Side-chain edits in a minibinder against 5-formyltetrahydrofolate cyclo-ligase

The target, from Nitrososphaera, possibly one domain of the enzyme: MARRDALAPLDIEQQSVLVQESVAQSKEFEQAQVIGAYYPKGSEVRTALLIGIAKDQGKKVALPRTEGSDMRFYEYEPADKLVQGNFGIMEPAPKRLVQHIDLVLVPGVAFDRKGCRIGYGKGYYDRFISEGRSSFSMGLAYSIQIVNEGLPSGRLDRKLDALATENGIMYF

The starting 63-residue binder: SMEEERKKLLKELRKFKKTYPKKSKEYKQLKRLERLLKKAKTKEHFDVVADLVFKFMELYAAQ

Folding the sequences together gives this model.
């Protein structure tokens, strides 16, 4: 059970606006031309505001789709229909594949202060990041999801480049 | 038009915001939403911010 599930709906929305504004003001977001976002599930940090800001700035936005053991990003337009894919996650139609992401926004269950994260167990983001398909990876989290003791990590785990919370951005 | 909708929603948001103390979390969040609403350029971005404005006004009024 993720710690973010303990947040009240109002806190989810309030903290999500703060997280998204921090990302929007970062140089990583400013410089990025292609944003890999996600469609939030459950209590995950919201992304709709960031997507709107990105589109206002003429950036390309892509959403992930799981395809077997791989995760690929496809361009997302506001009029596009999202379909329910594996694990109940809303996914784009596989029409306009995006090969490289300048800034990938990464959800998770828990995070530490060294760039490690725990996701939902299939390693899609870890593999995507390790394969060099993004220039910069930024986790989106509420501060309640940060574990002070550190998370277990293997030598094959990929660390995030930064973590954005309602308190600002932590770089690793 | 989107600009007429923006003006009407800004007026309502500003009125609602003033019912909270300036140092409150509610006022600060509503002021942030006011800034975002003024800056939204595309219909997609405007609709996202407008939905947030309505959501927060309803949630705060229900407290």
């Amino acid at each position: 059970m993720a710690r973010r599930d303990a947040l009240a709906p109002l806190d989810i929305e309030q903290q999500s606006v703060l997280v998204q504004e921090s990302v929007a003001q970062s140089k990583e977001f400013e410089q990025a031309q292609v944003i890999g976002a996600y469609y939030p599930k459950g209590s995950e940090v919201r992304t709709a505001l960031l997507i709107g800001i990105a589109k206002d700035q003429g950036k390309k936005v892509a959403l992930p789709r799981t395809e077997g053991s791989d995760m690929r990003f496809y361009e997302y337009e506001p009029a596009d229909k999202l379909v329910q894919g594996n694990f109940g996650i809303m996914e784009p139609a596989p029409k306009r594949l995006v090969q490289h992401i300048d800034l990938v926004l990464v959800p998770g269950v828990a995070f530490d202060r060294k760039g490690c994260r725990i996701g939902y167990g299939k390693g899609y983001y870890d593999r995507f990041i390790s394969e060099g398909r993004s220039s910069f990876s930024m986790g989106l989290a509420y501060s309640i999801q940060i574990v002070n003791e550190g998370l277990p990590s293997g030598r094959l785990d990929r660390k995030l480049d930064a973590l954005a919370t309602e308190n600002g951005i932590m770089y690793f | 038009s989107m600009e007429e909708e923006r003006k009407k929603l800004l007026k309502e948001l500003r009125k609602f915001k003033k019912t909270y103390p300036k140092k409150s979390k509610e006022y600060k969040q509503l002021k942030r939403l006011e800034r975002l609403l003024k800056k939204a350029k595309t219909k997609e971005h405007f609709d996202v911010v407008a939905d947030l404005v309505f959501k927060f006004m309803e949630l705060y009024a229900a407290q």

The site is helical. Binder helices 2 and 3 cover target L10, E13, Q14, V17, L18 and E21, and reach target A48, L49, G52, I53 and P78. The loop between them hydrogen-bonds to target D56. Nothing here is measured in a lab: structures and outcomes alike are computed. Each candidate is built on, and compared with, the best design so far, and edits always refer to the binder.

Q29E and L36W alter helix 2, where Q29 rests on target V17 and L36 on target L49. Should they go into affinity maturation?

Result: No; predicted binding falls. E29 trades V17 for a hydrogen bond to target Q14, and W36 trades L49 for target E21 and I53. Binder E44 also comes near like-charged target E77. The lost nonpolar contacts may outweigh the gains.

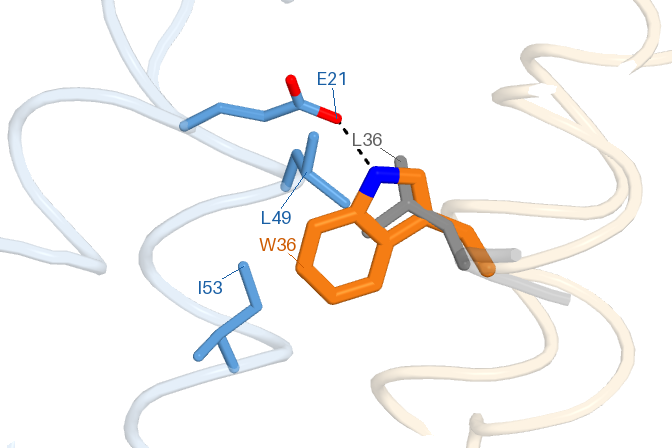
L36W beside target E21, L49 and I53, with the old side chain gray, the new one orange and target residues blue. In every panel, a dashed line is a polar contact in that particular model; the text goes by what most predictions agree on, which may be fewer bonds.

Q29R and L36M replace the same neighbors of target V17 and L49. How does this candidate compare?

Result: It is predicted to bind worse. R29 only grazes target Q14 and L18, M36 shifts to target E21, and binder R32 loses V17 and L18. New contacts from helix 3 apparently cannot compensate.

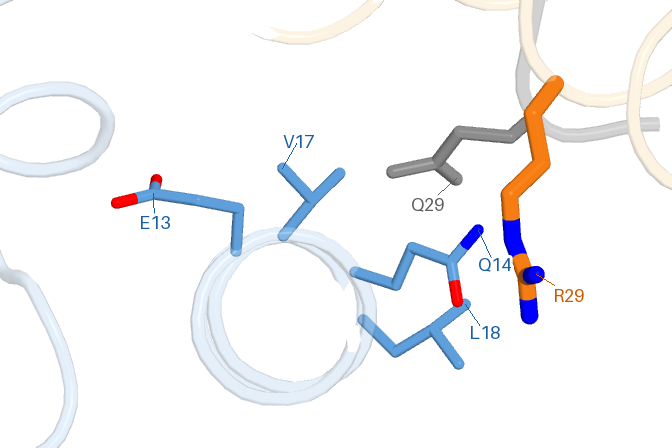
Q29R with target E13, Q14, V17 and L18.

K25I changes a helix 2 residue that skims target Q14, and L59M a helix 3 residue lying against target L10. Do they improve, impair or maintain binding?

Result: They are predicted to improve it, and both are carried forward. I25 remains peripheral, while M59 keeps L10 and adds target E13. Methionine's longer reach may explain the gain, though neither edit is tested alone.

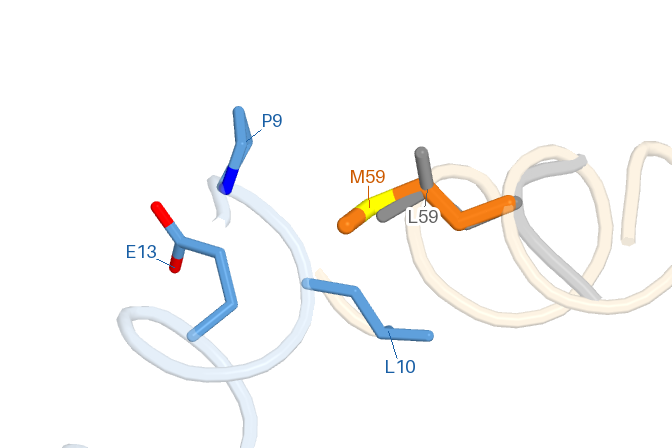
L59M with target P9, L10 and E13.

K41Y changes a loop residue whose backbone hydrogen-bonds to target D56. F56L shrinks the helix 3 ring seated among target L10, E13, Q14 and V17. Before they go on the order sheet, do they hurt binding?

Result: Yes, predicted binding suffers badly, and the binder cannot be placed reliably. Leucine may underfill the ring's seat, but the loop edit could also contribute.

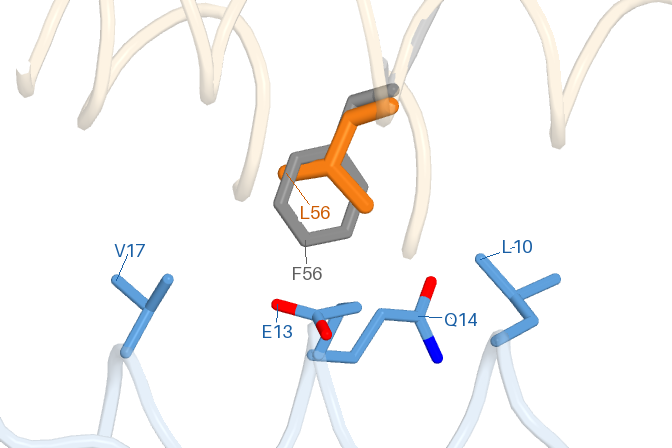
F56L with target L10, E13, Q14 and V17.

D47E lengthens a helix 3 residue with no lasting target contact, and F56R replaces the ring beside target L10 and V17. Do they belong in affinity maturation?

Result: No; predicted binding drops sharply, with no trustworthy binding position. A charge between nonpolar side chains is the likelier cause.

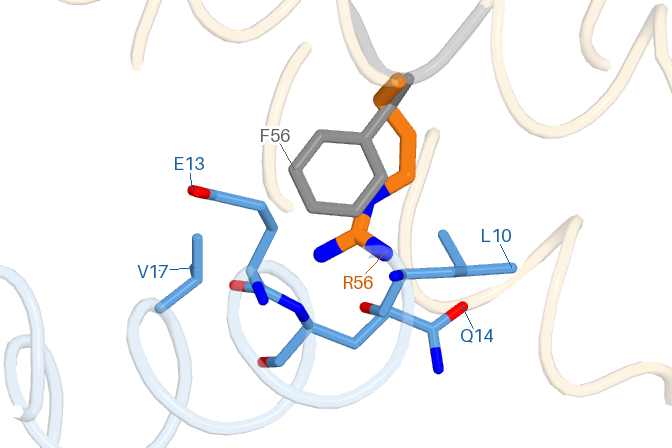
F56R laid onto the earlier design's pose, with target L10, E13, Q14 and V17.

L36K replaces the leucine on target L49. H45R replaces a helix 3 histidine that lies against target G52 and I53 and hydrogen-bonds to target D56. How does binding compare?

Result: It is predicted to be far worse. The binder docks differently, with K36 bonding to the backbone of target I144 and I146, and R45 against I144. Long, charged side chains may fit the original patch poorly.

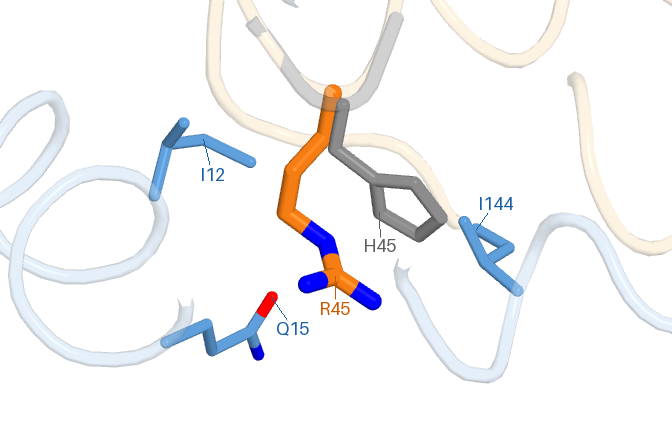
H45R with target I12, Q15 and I144, the old binder laid onto the new pose.

Q29N shortens the side chain on target V17, and H45V replaces the histidine by target G52, I53 and D56. Is binding improved, impaired or maintained?

Result: It is predicted to be greatly impaired. N29 leaves V17 to hydrogen-bond with target Q14, V45 loses I53 and the D56 hydrogen bond, and binder F56 loses target L10. Loosening at both ends of the site is a plausible cause.

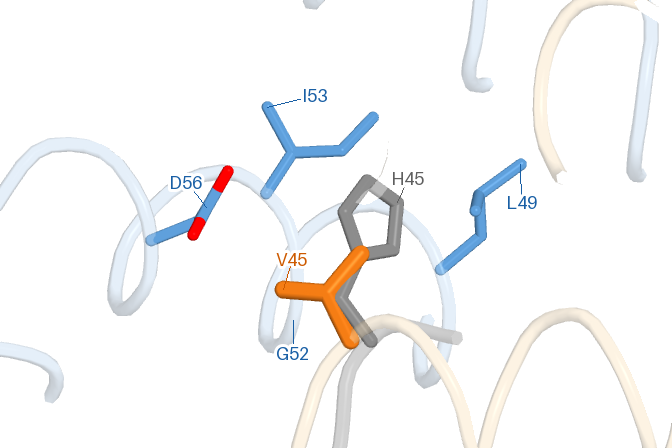
H45V with target L49, G52, I53 and D56.

K41Q edits the loop at target D56, and K55R the helix 3 lysine that forms a salt bridge with target E13. Would ordering them cost any binding?

Result: Yes, predicted binding suffers. Q41 keeps the backbone hydrogen bond but otherwise loses contact with D56, while R55 keeps the salt bridge. Removing a positive charge near D56 may matter.

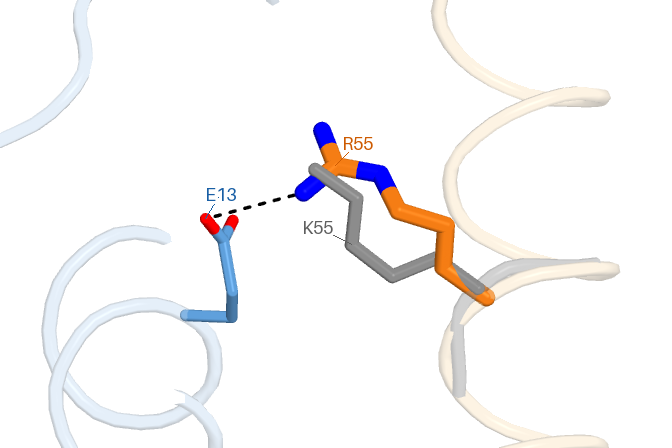
K55R with target E13.

V49I enlarges a helix 3 residue that brushes target L49, and K55H replaces the partner of target E13. Should affinity maturation include them?

Result: No; predicted binding is much weaker, and the model settles on no dependable arrangement. Histidine is shorter and mostly neutral, so it probably cannot sustain the salt bridge; I49 might also crowd its surroundings.

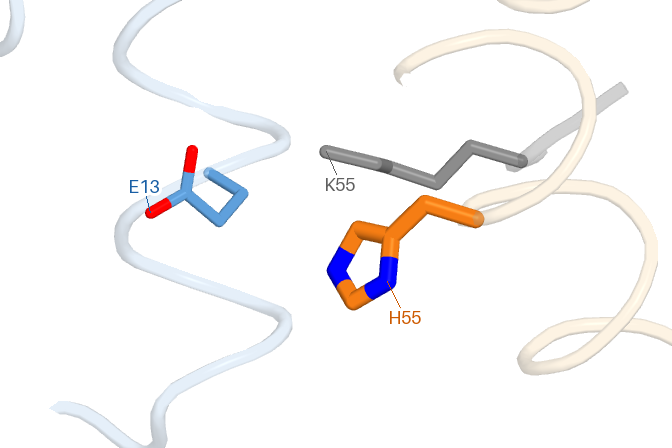
K55H with target E13.

E12K reverses a charge in helix 1 that has no regular target contact, and Q29M replaces the glutamine on target V17. How does this candidate compare?

Result: It is predicted to bind far better, and both edits are carried forward. M29 spans target Q14, V17 and L18, while K12 stays out of contact. A flexible nonpolar chain probably suits this patch better than the polar ones tried, though the charge reversal could contribute.

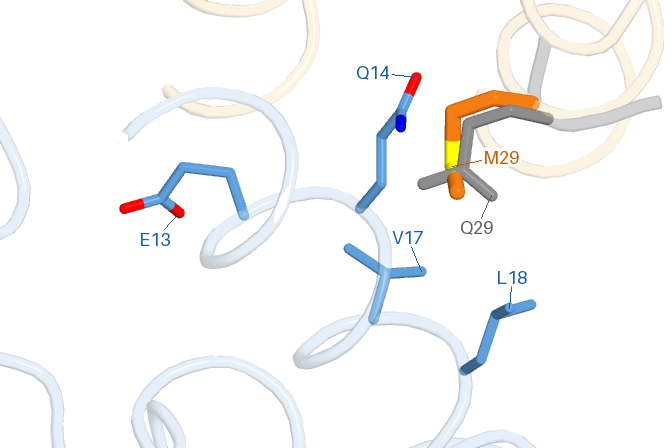
Q29M with target E13, Q14, V17 and L18.

F56M replaces the ring among target L10, E13, Q14 and V17, and Q63L the last residue, which grazes L10. Do they improve, impair or maintain binding?

Result: They are predicted to impair it. M56 loses L10 and V17, binder L52 shifts from target L49 to V17, and L63 remains marginal. Methionine seems to lack the ring's breadth.

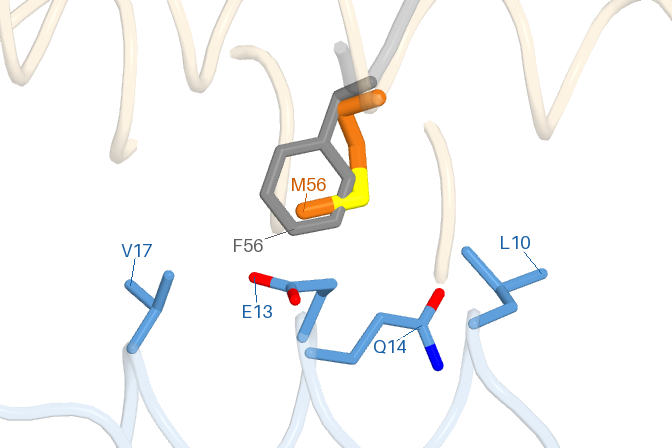
F56M with target L10, E13, Q14 and V17.

L36I reshapes a residue now touching target E21 and L49, and H45G removes the side chain at target G52, I53 and D56. Do they hurt binding?

Result: No, they are predicted to be essentially neutral and are not kept. I36 retains L49, while G45 hardly reaches G52 and D56. The histidine's hydrogen bond thus appears dispensable in this design, which the contacts do not explain.

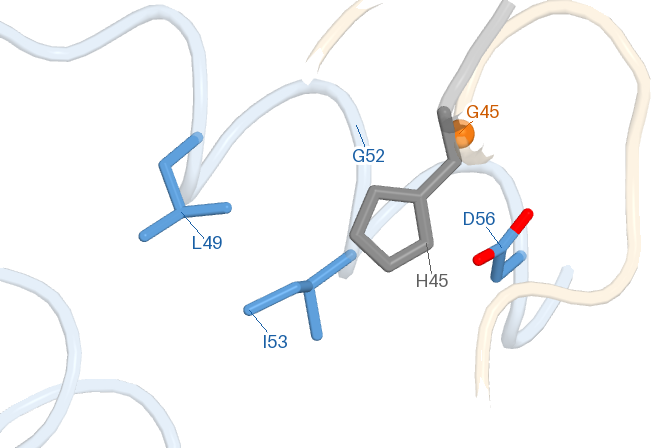
H45G with target L49, G52, I53 and D56.

In helix 3, V48A trims a residue against target A48 and L49, and D51M changes one without stable target contact. Should they enter affinity maturation?

Result: They are optional; predicted binding is about the same, and neither is kept. The alanine still meets target A48, and M51 finds no steady partner. Binder L36 also covers target L49, perhaps making the valine's contact expendable.

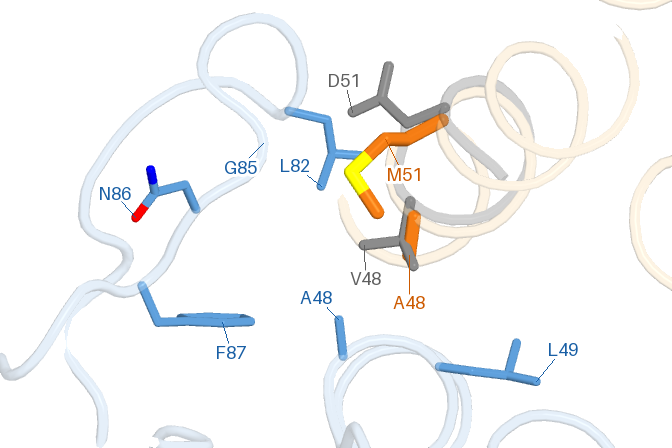
V48A and D51M with target A48, L49, L82, G85, N86 and F87.

H45S shrinks the histidine bonded to target D56, and F56Y adds a hydroxyl to the ring among target L10, E13, Q14 and V17. How does binding compare?

Result: It is predicted to be far worse. S45 keeps the D56 hydrogen bond but loses target I53. Y56 keeps the ring's contacts and bonds to the backbone of E13 and Q14. Since glycine is tolerated at 45, the buried hydroxyl is the likelier cause, although the contacts show no obvious fault there.

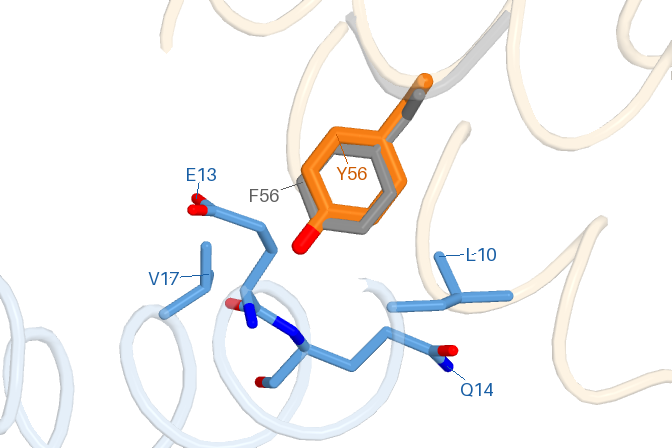
F56Y with target L10, E13, Q14 and V17.

E44F changes the helix 3 residue against target P78, and Q63V the terminal residue near target L10. Is binding improved, impaired or maintained?

Result: It is predicted to be maintained, and neither edit is kept. F44 adds target I51 and G52, binder R35 forms a salt bridge with target E21, and V63 drifts out of contact. Extra contacts at the rim apparently add little.

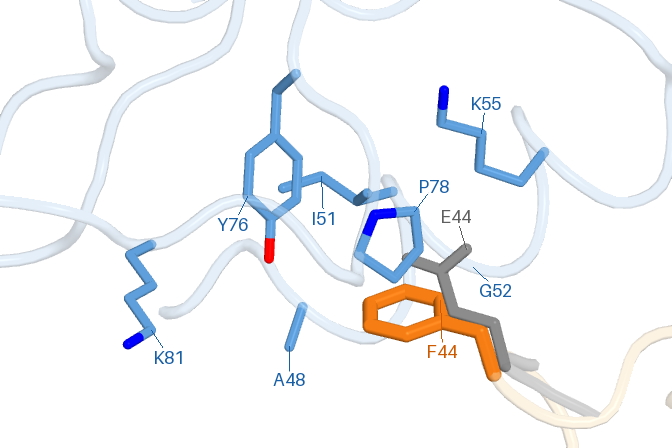
E44F with target A48, I51, G52, K55, Y76, P78 and K81.

K39H changes a helix 2 residue that skims target D56, and D51N neutralizes one with no steady target partner. Would ordering them hurt binding?

Result: No, the prediction is essentially neutral, and neither is kept. H39 still only skims D56 and N51 stays unengaged, suggesting that both lie outside the working interface.

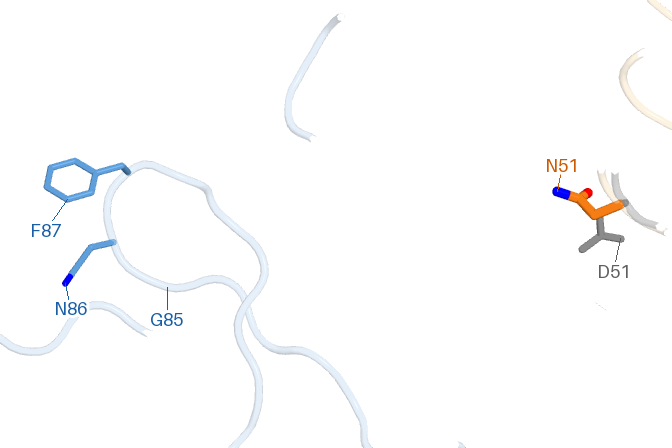
D51N with target G85, N86 and F87.

The overall best design carries E12K, K25I, Q29M and L59M, and is predicted to bind far better than the start, with a confidently modelled interface: SMEEERKKLLKKLRKFKKTYPKKSIEYKMLKRLERLLKKAKTKEHFDVVADLVFKFMEMYAAQ

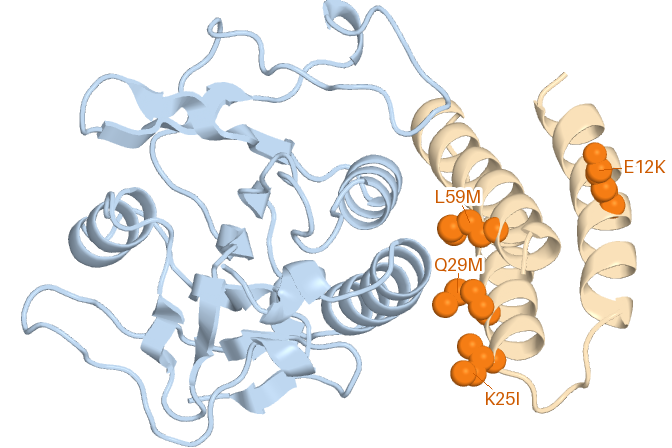
The final complex, target pale blue and binder pale orange, with side chains that differ from the start as orange spheres.

For this target, the predictions favor nonpolar cover over L10, V17 and L18: methionine at binder positions 29 and 59, and phenylalanine at 56, with binder Y60 alongside hydrogen-bonding to target Q14. They favor leucine or isoleucine at binder 36 against target L49. Positive side chains face the target's acids: binder K55 at E13, R32 at E21, and K41, with neighboring T42, at D56. R32, T42 and Y60 are never varied, so their roles rest on modelled contacts alone.

The predictions argue against any tested replacement of binder F56, against charged or short polar residues at 29, and against losing the positive charge at 41 or 55. Binder positions 39, 44, 48, 51 and 63 look tolerant, and 45 accepts glycine, though candidates with arginine, valine or serine there fare badly. Because the edits come in pairs, each preference is an inference.